Researcher: The target is a bacterial Nudix hydrolase domain-containing protein: MIPIRCKTVSGVALSTIDGETKLLVMKRVKGGFWCHVAGTVEAGETGWQTIIREFGEETGIRVCELYTAHYLEQFYESASNTVEVVPVFVVYCPPNQVVTLNDEHTEYRWCTLAEAKALVSFPGQQALYDHLWHYFVENSPSALMRVAMTP

The starting nanobody, numbered sequentially along its chain: QVQLQESGGGLVQPGGSLTLSCAASGYTPHIISMGWFRQAPGKENEGVAAIVVGNGIITYADSVKGRFTISRDNAKDTVYLRMNSLKPEDTAIYYCASVNPRGSYYDFEDYWGQGTQVTVSS

In silico complex, binder last:
Amino acid sequence: MIPIRCKTVSGVALSTIDGETKLLVMKRVKGGFWCHVAGTVEAGETGWQTIIREFGEETGIRVCELYTAHYLEQFYESASNTVEVVPVFVVYCPPNQVVTLNDEHTEYRWCTLAEAKALVSFPGQQALYDHLWHYFVENSPSALMRVAMTP
Amino acid sequence: QVQLQESGGGLVQPGGSLTLSCAASGYTPHIISMGWFRQAPGKENEGVAAIVVGNGIITYADSVKGRFTISRDNAKDTVYLRMNSLKPEDTAIYYCASVNPRGSYYDFEDYWGQGTQVTVSS
Repeated sequence: MIPIRCKTVSGVALSTIDGETKLLVMKRVKGGFWCHVAGTVEAGETGWQTIIREFGEETGIRVCELYTAHYLEQFYESASNTVEVVPVFVVYCPPNQVVTLNDEHTEYRWCTLAEAKALVSFPGQQALYDHLWHYFVENSPSALMRVAMTP
Repeated sequence: QVQLQESGGGLVQPGGSLTLSCAASGYTPHIISMGWFRQAPGKENEGVAAIVVGNGIITYADSVKGRFTISRDNAKDTVYLRMNSLKPEDTAIYYCASVNPRGSYYDFEDYWGQGTQVTVSS
């Protein structure tokens, strides 16, 4: 038997920076690698509540427009013999969104698709960014995937 | 589990050079990044250099830029820190550290070596 674990969510913020759509990545203090916002679901939280909290904590971004990405990051983790599944969200931000990092990250960058794919460490993240670009930048997402952020 | 073994520390004169190495064993294919931290007496732990295994992106502390070089051998499980133009303020215990996923890219854990002493004295 191979267990499935779904305990972490992730999210990608999009903003128009100087007239060009870009996505947010941050460099982690620990390990110096680049990634997008992610965190563990805490007791009593839904997945979408978690990603809202993580965006506020890690980047200072107040989430106003949130979608499910139509995408699950997934991989087999051989050390634990588990399939890891990470639901992904997309945040649309106002133009020139301000970012204020907490102490978990040393810097951030609003990236083009190519820049983001060059910075991130995991093949699954590169595939995710291609998916997001196609469905959330080049095209409009389905309204059915919009998260109704109500208590 | 990942086990990290540092070597190469020692006593050196100001302006001198040392190369530290860190050999990793255990579940090494899952290491995301490896790097070096240091702790001088009475001071907080300071990140010195890190290298991301997958894409080779390197980060240095401002205090060592231009003097220290981190590299990873073709063997893939060993990282090196070449320290040039050493100063008395570089005196510290140098620790190798790795960042590994704990079931997800976004849920991480750290492994640490036991440290190696570097002393720069006139």

All structures and binding effects here are computed, and would need experiments to confirm them.

What do Y27L in CDR1 and Y105V in CDR3 do?

Modeller: Predicted affinity falls sharply. In the reference, binder Tyr27 rests on target Ala79, and Tyr105 on target Phe75, Phe122 and Gln125. Smaller side chains may cover these poorly, but the variant has no reliable pose to check.

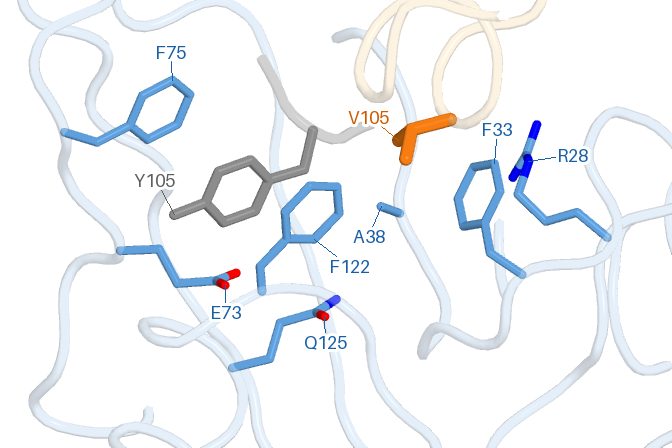
Y105V laid onto the reference pose near target Phe75, Phe122 and Gln125, with the old side chain gray, the new orange and the target blue. Each close-up shows one of several predicted models, with close polar atoms joined by dashes; the discussion ignores those that don't recur across predictions.

Researcher: What about I32V in CDR1, T59R in CDR2 and G103D?

Modeller: The predicted effect is strongly negative, leaving placement uncertain. Valine shortens a side chain touching target Phe33 and Phe122. Arginine replaces a hydrogen-bond partner of target Lys27, and aspartate replaces a glycine near target Glu77 and Glu84, so both could meet like charges.

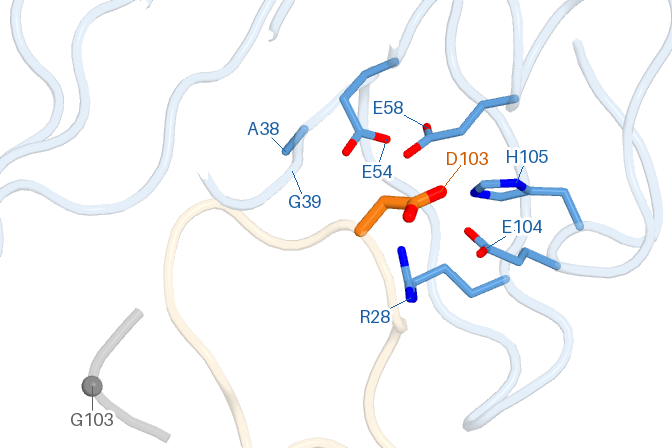
G103D superimposed on the reference pose, with target Arg28, Glu54 and Glu58.

Researcher: And G54S in CDR2 with P101K in CDR3?

Modeller: Predicted affinity rises, making this the reference. Gly54 has no steady contact, whereas serine hydrogen-bonds to the backbone of target Ser121. Pro101 only grazes target Glu77; the longer, positive lysine forms a salt bridge with it and lies against Phe75. Either replacement could account for the gain.

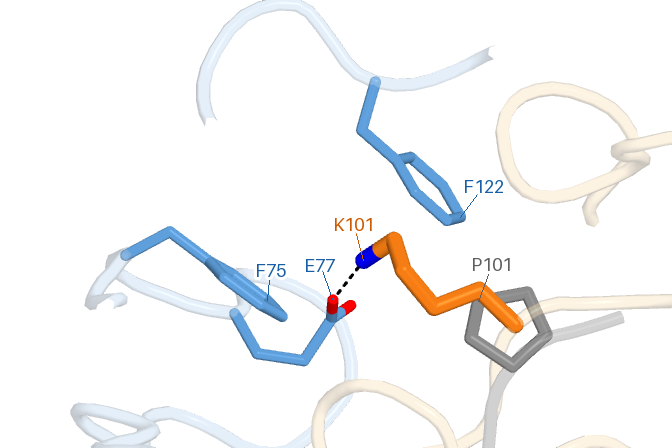
P101K with target Phe75, Glu77 and Phe122.

Researcher: How do N100T and Y105P, both in CDR3, fare?

Modeller: Predicted affinity is about unchanged, so the reference stays. Neither residue at 100 touches the target steadily. Proline keeps target Phe75 and Phe122, but gives up Glu73, Val86 and a backbone hydrogen bond to Thr8. The large ring appears dispensable here.

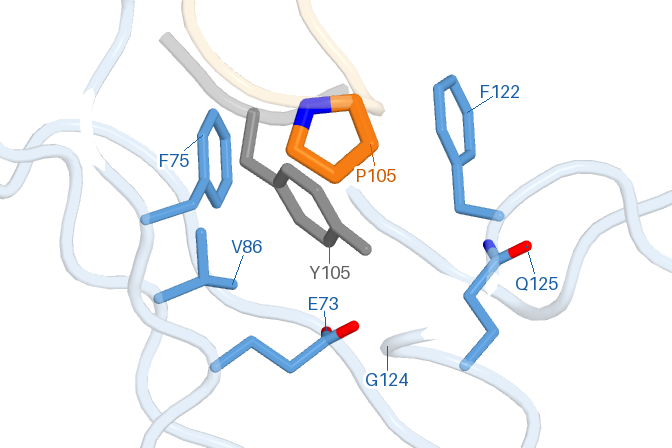
Y105P with target Glu73, Phe75, Val86 and Phe122.

Researcher: Suppose Y105P comes with G103F?

Modeller: That variant is far less likely to bind, by the model, and has no dependable pose. Binder Gly103 skims target Arg5, Ser80 and their neighbours. Replacing flexible glycine while adding rigid proline may strain this version of the loop.

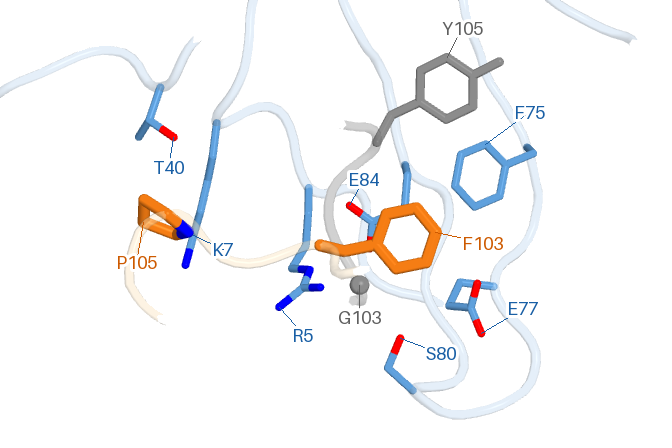
Y105P and G103F laid onto the reference pose, with target Arg5, Phe75 and Ser80.

Researcher: What happens with S54A, Y105L and Y106F?

Modeller: Predicted affinity falls steeply, with no convincing placement. Each replacement removes a hydroxyl. In the reference, binder Ser54 bonds to target Ser121, and CDR3's Tyr106 to target His36, Glu73 and Gln125. Losing such polar links is a plausible cause.

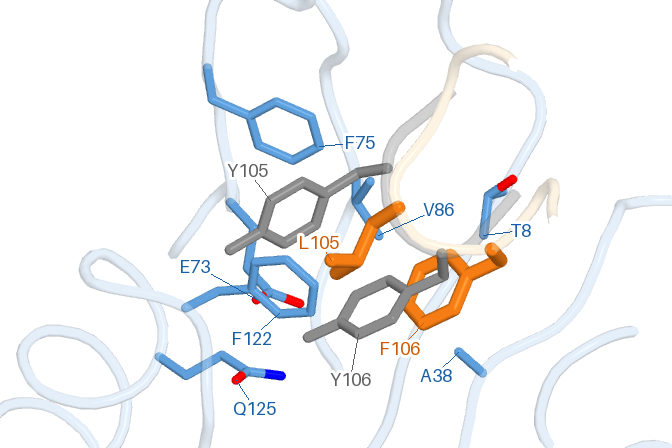
Y106F and Y105L with target Thr8, Glu73 and Phe75.

Researcher: And K101P with Y105Q?

Modeller: The predicted effect is negative. Gln105 still touches target Phe75 and Phe122, and hydrogen-bonds to Glu73. However, Pro101 forfeits the Glu77 salt bridge, and binder Val99 loses target Lys30 and Gly31. Those losses may outweigh the new bond.

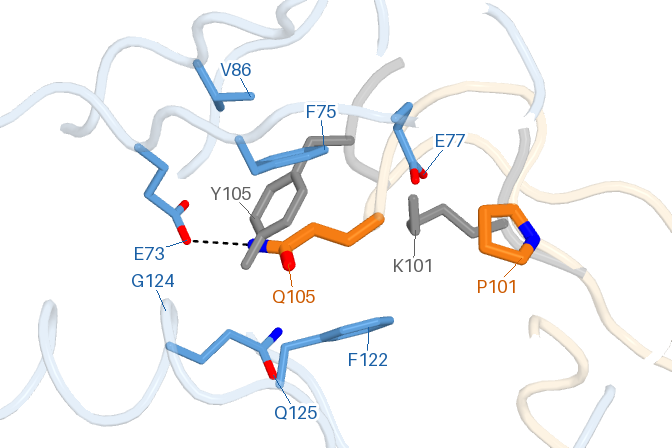
Y105Q and K101P with target Glu73, Phe75 and Glu77.

Researcher: What of Y27V, S54G and Y105F?

Modeller: By the model, binding becomes much less likely, and the pose is unresolved. Valine cannot make Tyr27's side-chain bond to target Ser78, and glycine lacks the hydroxyl that reaches Ser121. Keeping an aromatic ring at 105 is not enough in this combination.

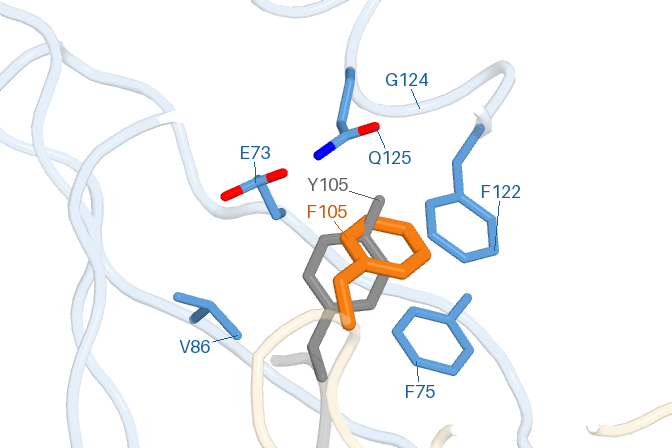
Y105F with target Glu73, Phe75 and Phe122.

Researcher: How about Y106W and F108H in CDR3?

Modeller: A large fall in predicted affinity follows, without a trustworthy pose. Binder Tyr106 fits against target Thr8, Ser10, Ala38 and Val86, where tryptophan may be too bulky. Phe108, touching target Arg28, Phe33 and Phe122, changes too, so the cause stays open.

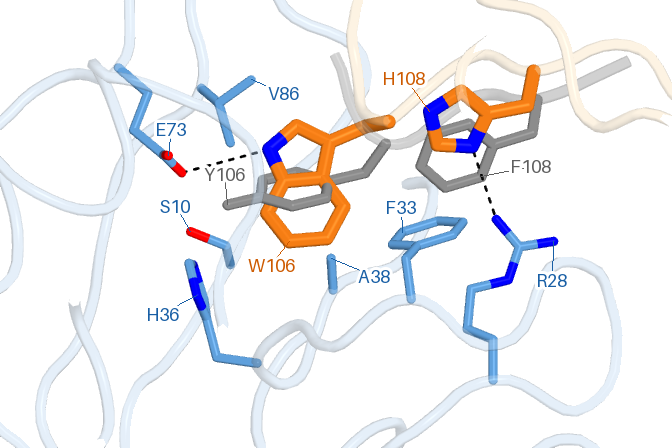
Y106W and F108H with target Arg28, Phe33, His36 and Glu73.

Researcher: What do H30S in CDR1 and Y105E give?

Modeller: The predicted effect is roughly neutral, and the reference holds. Ser30 loses histidine's contacts with target Glu77 and Ala79. Glu105 still touches Phe75 and Phe122, but brings negative charge near target Glu73. The contacts don't explain why this is tolerated.

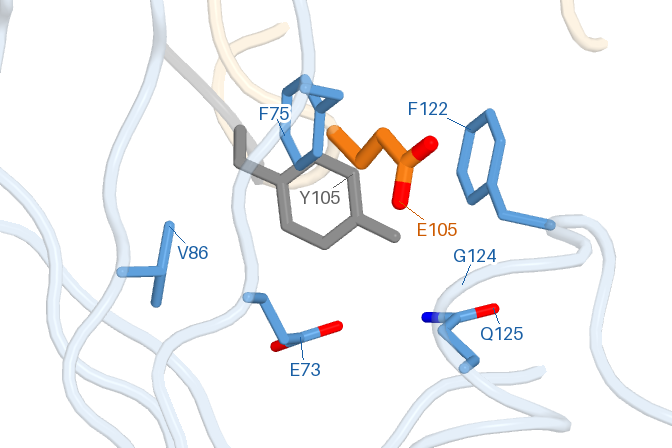
Y105E with target Glu73, Phe75 and Phe122.

Researcher: And I32Y with G103Q?

Modeller: Predicted affinity falls a long way. Both side chains grow, and tyrosine might crowd target Phe33 and Phe122, where binder Ile32 fits. With no settled pose, that remains a guess.

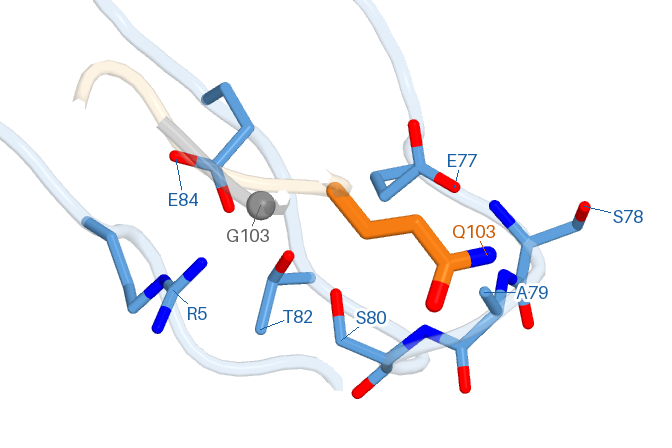
G103Q superimposed on the reference pose, with target Arg5, Ser80 and Glu84.

Researcher: What about S33P in CDR1 with Y105V?

Modeller: The model finds binding far less likely and cannot place the nanobody reliably. Binder Ser33 hydrogen-bonds to the backbone of target Gly31, and proline has no donor to offer. Valine at 105 could also contribute.

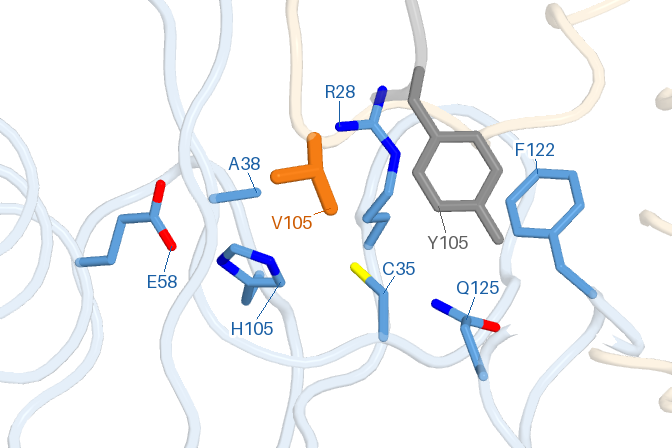
Y105V laid onto the reference pose, with target Phe122 and Gln125.

Researcher: Does pairing N55S in CDR2 with Y106W change anything?

Modeller: The predicted effect is heavily negative, with no clear pose. Serine may be too short for Asn55's bond to the backbone of target Leu119, and tryptophan again removes Tyr106's hydroxyl.

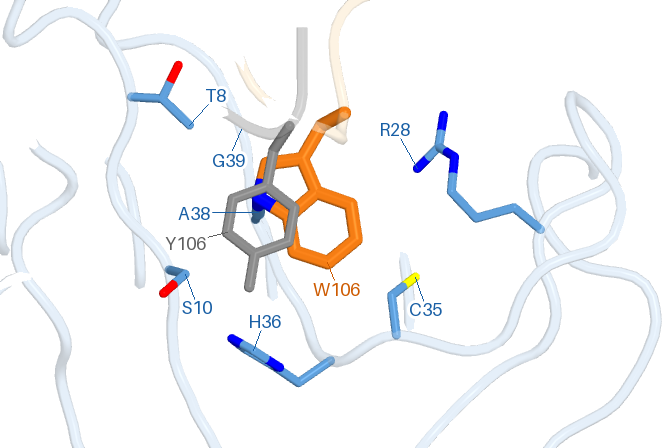
Y106W with target Thr8, Ser10 and His36.

Researcher: How do G103Y and Y106M fare?

Modeller: Predicted affinity falls markedly, and the placement is doubtful. Position 103 gains a ring, while methionine probably cannot reproduce Tyr106's hydrogen bonds to target His36, Glu73 and Gln125.

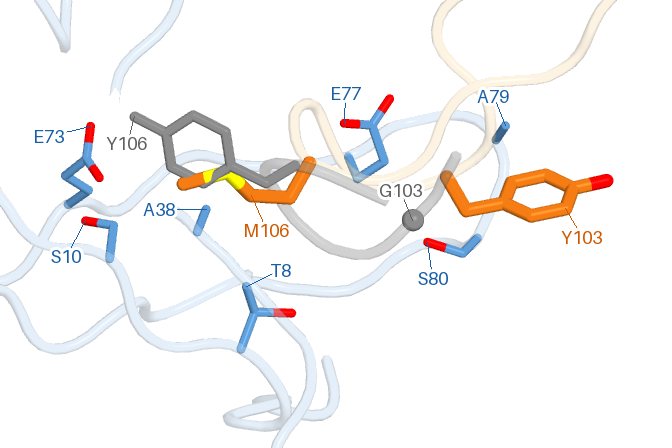
Y106M and G103Y with target Thr8, Glu73 and Ser80.

Researcher: And H30N, G103F and F108H together?

Modeller: This variant is more likely to bind, by the model, and becomes the reference. Asn30 retains the hydrogen bond to target Glu77, and His108 keeps Arg28 and Phe33 while losing Phe122. Phe103 lies against target Arg5 and Ser80, and binder Ser104 now meets Phe75 and Glu84. This added coverage may outweigh losses at binder Val99, Lys101 and Tyr105, though no replacement is isolated.

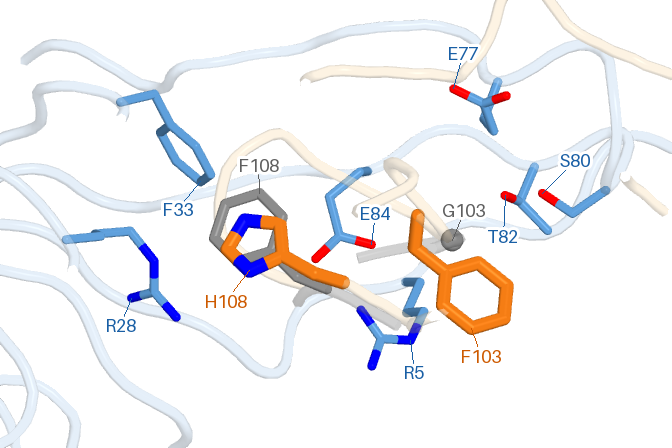
G103F and F108H with target Arg5, Arg28, Phe33 and Ser80.

Researcher: What do N100T and Y105P do on this reference?

Modeller: Predicted affinity rises, and both are kept. Thr100 still lacks steady contact, and Pro105 holds target Phe75 and Phe122 but drops Gln125. Meanwhile binder Val99 trades Gly31 for Phe33, Lys101 reaches Phe122, and Ser54 settles against Ser121. The pair makes little difference on the earlier reference, so its benefit probably depends on the surrounding loop.

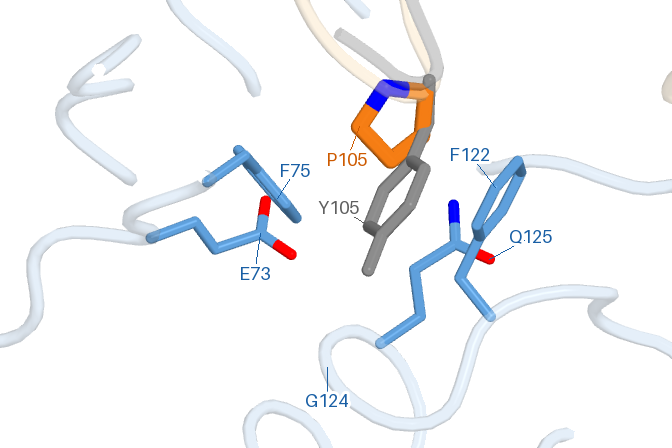
Y105P with target Phe75, Phe122 and Gln125.

Researcher: Which design comes out best overall?

Modeller: That last variant, with H30N, G54S, N100T, P101K, G103F, Y105P and F108H. Its modelled interface is confident, and it is far more likely to bind than the start, by the model: QVQLQESGGGLVQPGGSLTLSCAASGYTPNIISMGWFRQAPGKENEGVAAIVVSNGIITYADSVKGRFTISRDNAKDTVYLRMNSLKPEDTAIYYCASVTKRFSPYDHEDYWGQGTQVTVSS

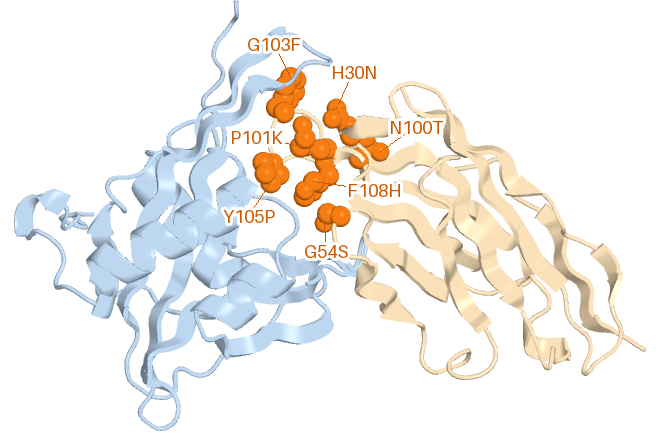
The final complex, with the target pale blue, the binder pale orange and the replaced side chains as orange spheres.

Researcher: What does this target want from a binder?

Modeller: The predictions favor nonpolar contact with target Phe33, Phe75 and Phe122, supplied by binder Ile32, Val52, Val99 and Pro105. They favor tyrosine at 106, whose ring packs while its hydroxyl can bond to target His36 and Glu73. Binder Ser33, Ser54 and Asn55 offer short polar side chains to exposed target backbone, while Tyr27, Asn30 and Thr59 bond to target Ser78, Glu77 and Lys27. Charges are complementary: binder Lys101 pairs with Glu77, Asp107 with Arg5, and Asp110 with Lys30.

They argue against replacing Tyr106, resizing Ile32 or removing those backbone bonds, although each warning comes from combined replacements. Phe103 and Pro105 need judging in context: together they fare very poorly in one variant, yet both belong to the best predicted design.